Changes to a minibinder against an archaeal cobalt chelatase

The target is a cobalt chelatase from Archaea: MKEDGVSTSMHVCDGCCCGRVEKGHNEVPVDKLKQIWKDKSLNNHVKLVISNCLGHCSMHNVTLIKIDNSRKWIGKLSKQEHYDALVEWACDISKKNEKTEIPNTLVPHLFLPSEI

The starting minibinder is: PSRAATERRIRRLTRRFVRRHGNDDVEAVAEYVIGKIGKDHPLSDSDVEAVVARTVARVRARRAAAN

All structures and binding outcomes here are predictions from modelled interfaces, and none has been measured.

Applied to this binder, S to A at position 46 is predicted to be neutral for binding. This helix 3 residue makes no lasting contact with the target in either form, so its hydroxyl appears dispensable. The starting design remains the running best.

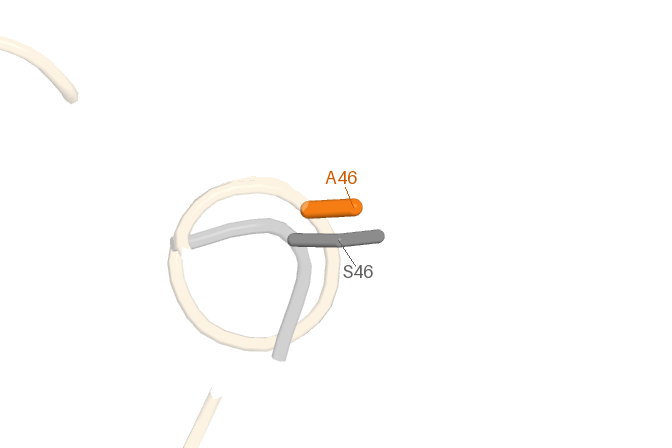
S to A at position 46, with the old side chain gray and the new one orange; target residues, blue in close-ups, are too distant to be drawn here. These views use one predicted model apiece and draw its polar contacts as dashes; only those that persist from model to model count as bonds in the text.

The bottom line on Y to F at position 32 is essentially unchanged predicted binding. Either ring lies against the target's loop residues G55 and H56 from helix 2, which suggests that this contact needs no hydroxyl. Y32 stays.

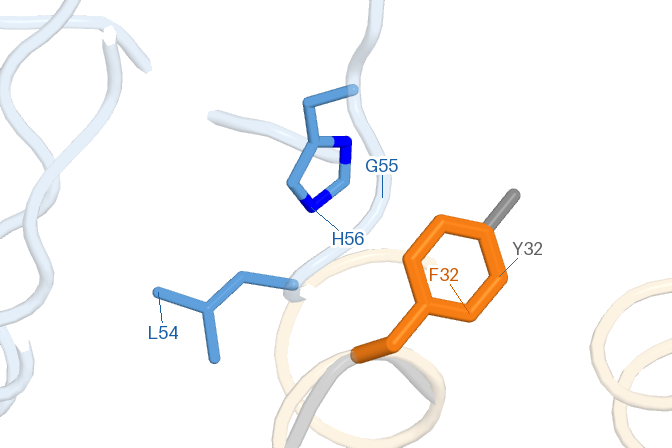
Y to F at position 32, beside target L54, G55 and H56.

Against the running best, A to S at position 28 with E to D at position 31 is computed to bind better. Both sit in helix 2. Residue 28 only grazes target S51 and C53 either way, while D31 keeps the glutamate's packing against target L64 and K66 and its salt bridges to K66 and R71. Two new bridges form, from binder E27 to target K66 and from binder E49 to target R71, although binder F17 loses target C53 and binder K36 loses a hydrogen bond to the backbone of target P113. The shorter acid may let its neighbours reach this basic patch, but the variant cannot separate the two changes. Both are carried forward.

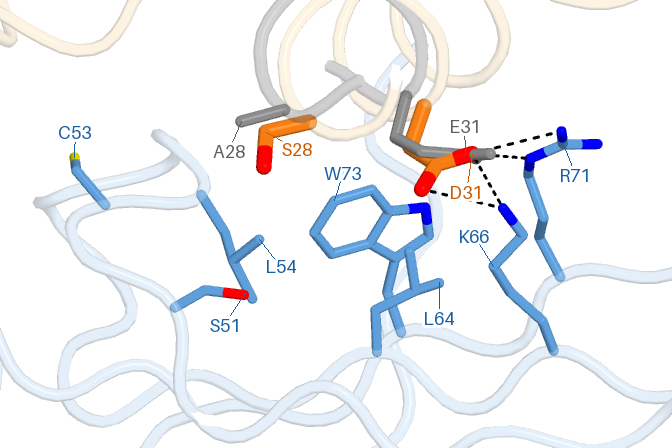
A to S at position 28 and E to D at position 31, with target S51, C53, L64, K66 and R71.

Making K to Y at position 36 and E to D at position 49 is predicted to weaken binding. In helix 2, K36 donates a hydrogen bond to the backbone of target I116, whereas tyrosine merely brushes target P113 and S114. In helix 3, the shorter D49 loses the bridge to target R71. Either loss could matter, and new packing between binder N23 and target N52 apparently does not compensate. Neither change is kept.

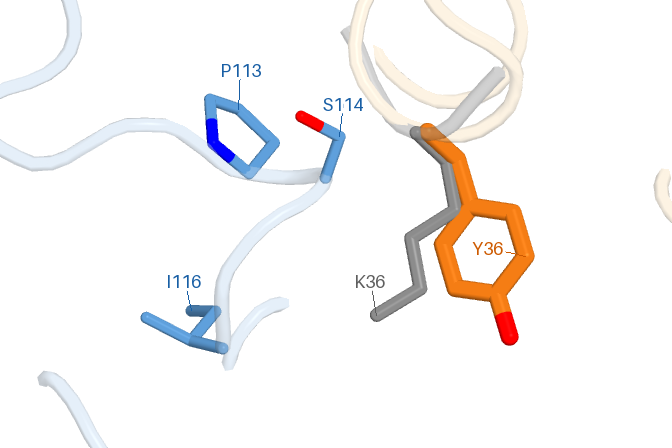
K to Y at position 36, near target P113, S114 and I116.

For F to L at position 17 with K to T at position 36, the upshot is much poorer predicted binding. F17, in helix 1, rests on target L54, a hydrophobic contact that leucine gives up for a faint touch on target C53 and G55. The short threonine loses the hydrogen bond to target I116. Binder H21 also leaves target G55, though binder D31 gains packing on target R71. With two sites disturbed, neither change can take the blame alone, and both are dropped.

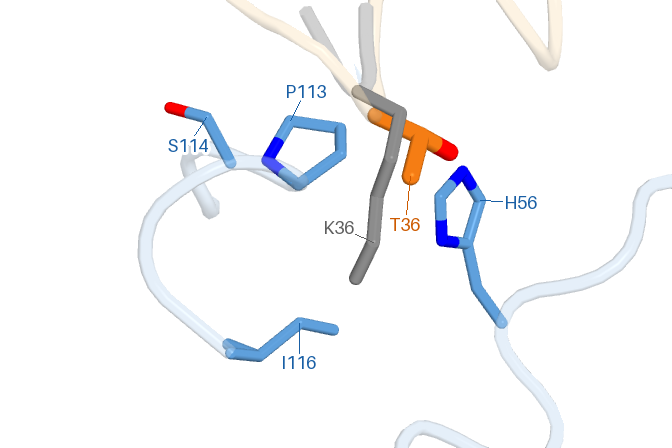
K to T at position 36, with target H56, P113, S114 and I116.

Compared with the running best, A to R at position 53 is modelled as about equivalent. Neither side chain engages the target steadily from this spot on helix 3. The bridge from binder E49 to target R71 disappears, hinting that it contributes little. A53 stays.

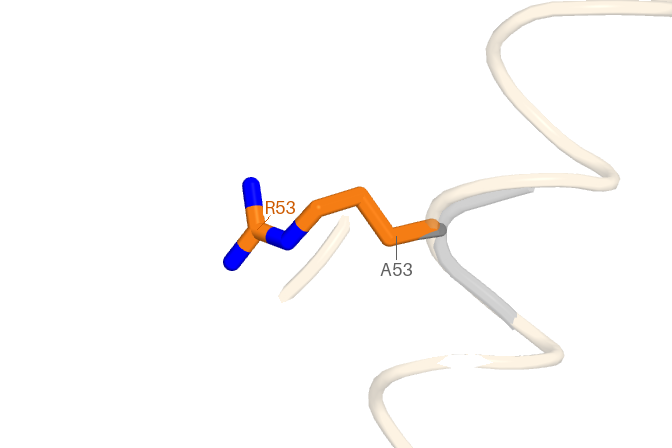
A to R at position 53, with no target residue near enough to draw.

On its own, F to A at position 17 is predicted to be detrimental to binding. A methyl group cannot reach target L54 as the ring does, and binder H21 also loses its contact with target C16. The phenylalanine probably both covers a hydrophobic side chain and helps seat helix 1, and it is retained.

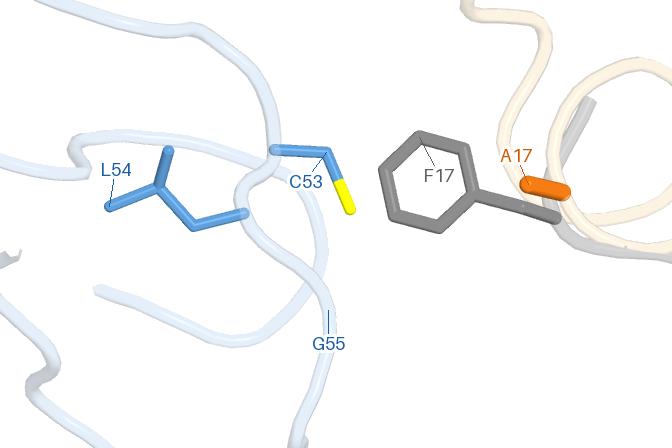
F to A at position 17, beside target C53, L54 and G55.

The verdict on H to W at position 21 is little change in predicted binding. From helix 1, histidine lies against target C16, C53 and G55, and tryptophan keeps these while reaching C57 too. This cysteine-rich surface seems to accept a larger ring without rewarding it, so H21 stays.

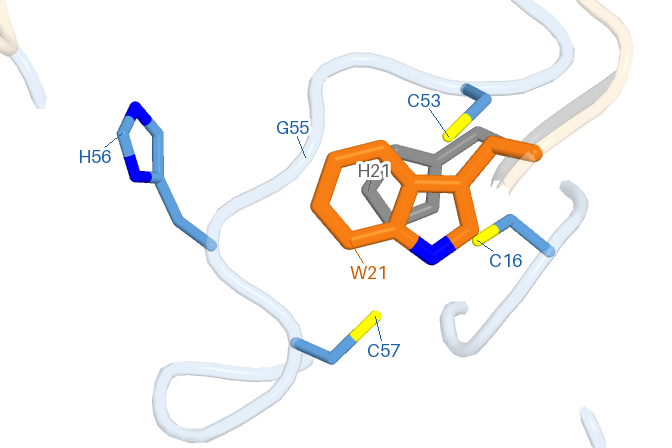
H to W at position 21, with target C16, C53, G55, H56 and C57.

Set against the running best, D to N at position 31 with K to F at position 36 is computed to be far worse. The neutral amide keeps target L64 but trades the salt bridges to target K66 and R71 for a hydrogen bond to R71, and no longer packs against K66. Phenylalanine cannot replace the lysine's hydrogen bond to target I116. Binder H21 also loses target C16 and G55, and the backbone hydrogen bond between binder G35 and target S114 goes. The pair is discarded.

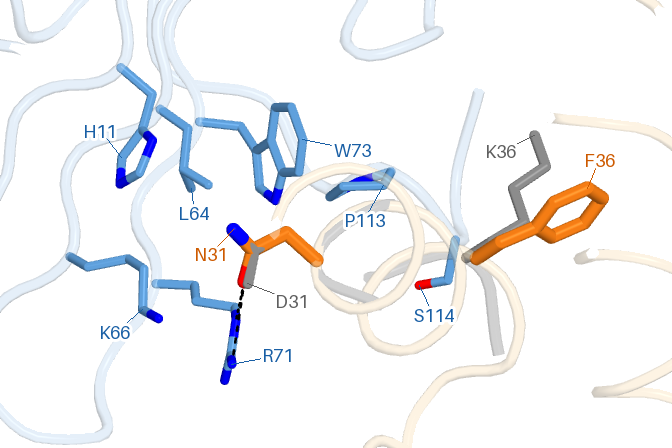
D to N at position 31 and K to F at position 36, with target L64, K66, R71, P113 and S114.

Applied alone, D to N at position 31 is predicted to harm binding. Again the salt bridges give way to a hydrogen bond with target R71, and binder H21 loses target G55. Since asparagine is nearly the same size as aspartate, charge is the likely cause. The drop is smaller than in the previous variant, implying that F36 adds harm there. D31 stays.

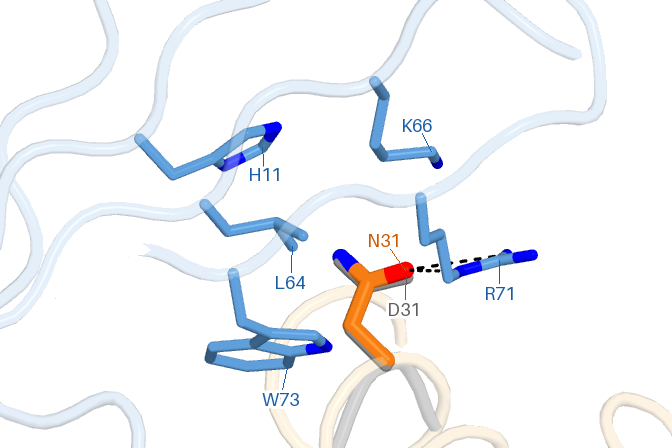
D to N at position 31, among target H11, L64, K66, R71 and W73.

The net result of V to I at position 18 with S to A at position 28 is about the same predicted binding. Residue 18, in helix 1, has no persistent target contact either way, and residue 28 still just skims target C53. Restoring alanine at no evident cost points to D31 as the source of the earlier gain, provided I18 masks nothing. The running best is unchanged.

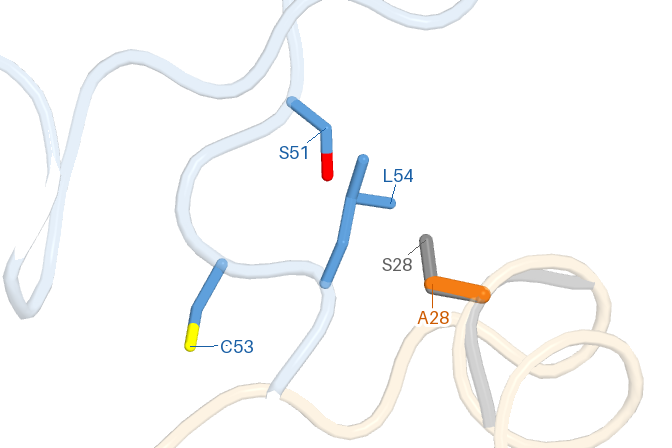
S to A at position 28, near target S51, C53 and L54.

Relative to the running best, E to R at position 27 is expected to bind less well. This helix 2 glutamate pairs with target K66, while arginine puts a positive charge close to both K66 and R71 of the target. Attraction presumably turns to repulsion, and E27 is kept.

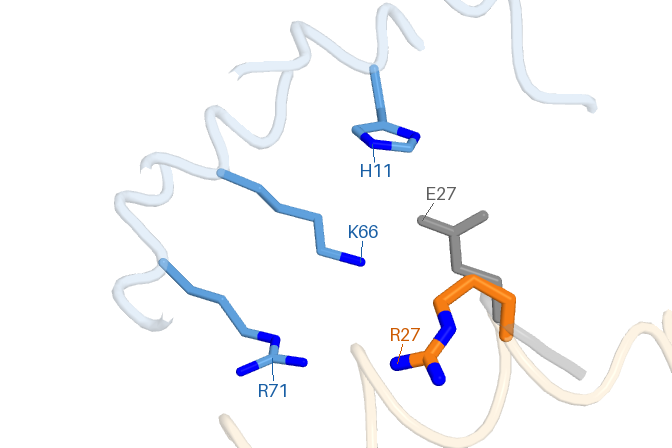
E to R at position 27, with target H11, K66 and R71.

In this binder, H to N at position 41 is predicted to benefit binding. Neither residue holds a contact with the target from this loop between helices 2 and 3. Elsewhere, binder N23 gains packing against target N52 and binder E49 loses its bridge to target R71. These contacts do not clearly explain the gain, which may be indirect. N41 joins the running best.

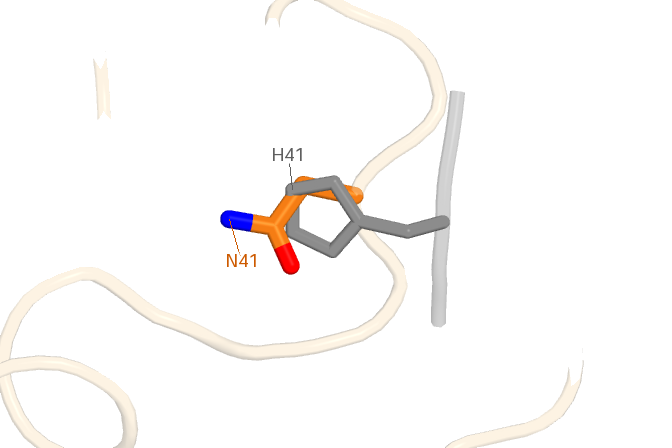
H to N at position 41, with no target residue close enough to show.

The bottom line on K to H at position 36 is poorer predicted binding. In the new running best, the lysine lies against target H56 and P113, while histidine makes only glancing contact with target P113 and S114. A long, flexible chain seems to fit here better than a compact ring. K36 stays.

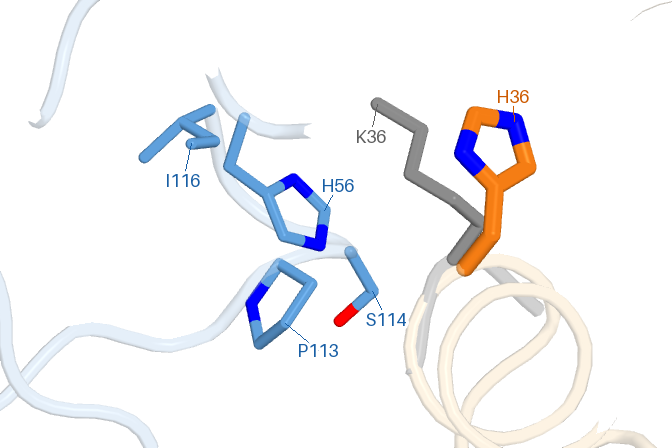
K to H at position 36, with target H56, P113, S114 and I116.

Against the running best, F to K at position 17 with K to R at position 36 is modelled as far worse. K17 gives up the hydrophobic contact with target L54. R36 keeps the positive charge but loses the lysine's packing, only brushing target L54, G55 and H56. Binder H21 and N23 also lose target G55 and N52, respectively. Arginine is not tested alone, so its share is uncertain. Neither change is kept.

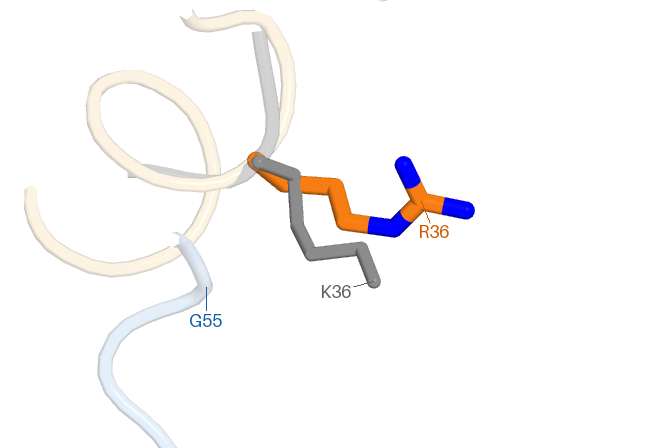
K to R at position 36, with the old binder laid onto the new pose and target G55 drawn.

Together, D to N at position 31 and D to E at position 45 are predicted to be strongly detrimental to binding. N31 again forfeits its salt bridges, while E45, in helix 3, preserves the aspartate's bridge to target R71. The drop exceeds that for N31 alone on the earlier running best, and the contacts do not show why. Both changes are dropped.

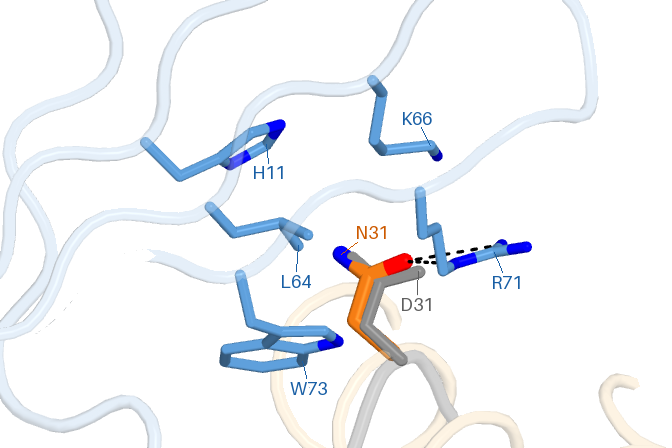
D to N at position 31, with target H11, L64, K66, R71 and W73.

The best design overall carries S28, D31 and N41, has a confidently modelled interface, and is predicted to bind far better than the start: PSRAATERRIRRLTRRFVRRHGNDDVESVADYVIGKIGKDNPLSDSDVEAVVARTVARVRARRAAAN

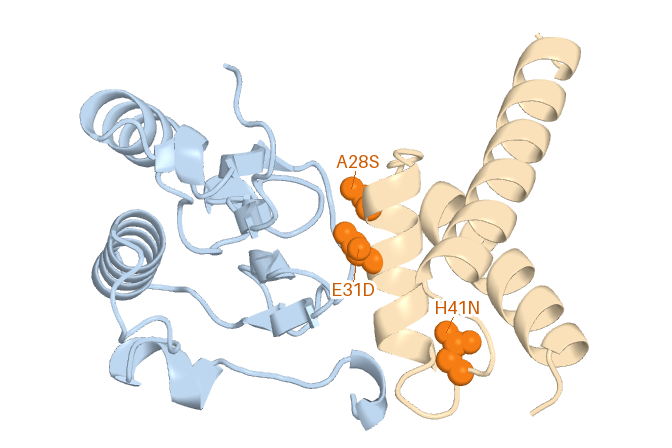
The final complex, with the target pale blue, the binder pale orange and the side chains that differ from the start as orange spheres.

The predictions favor a binder that meets the target's strand residues K66 and R71 with acids: glutamate at position 27 and aspartate at 31 and 45, with binder I34 also resting against R71. Along the target's C53 to H56 loop they favor rings, namely phenylalanine at position 17, histidine or tryptophan at 21, and tyrosine or phenylalanine at 32. Binder N23 and G35 supply hydrogen bonds to the target's backbone, though neither is varied. Lysine is preferred at position 36, where every variant with a replacement fares worse, although only histidine is tested alone. Away from the contacts, asparagine is favored at 41, and positions 18, 46 and 53 tolerate the changes tried. The things to avoid, by these predictions, are neutralizing position 31, placing a positive charge at 27, removing the ring at 17 and giving up the lysine at 36.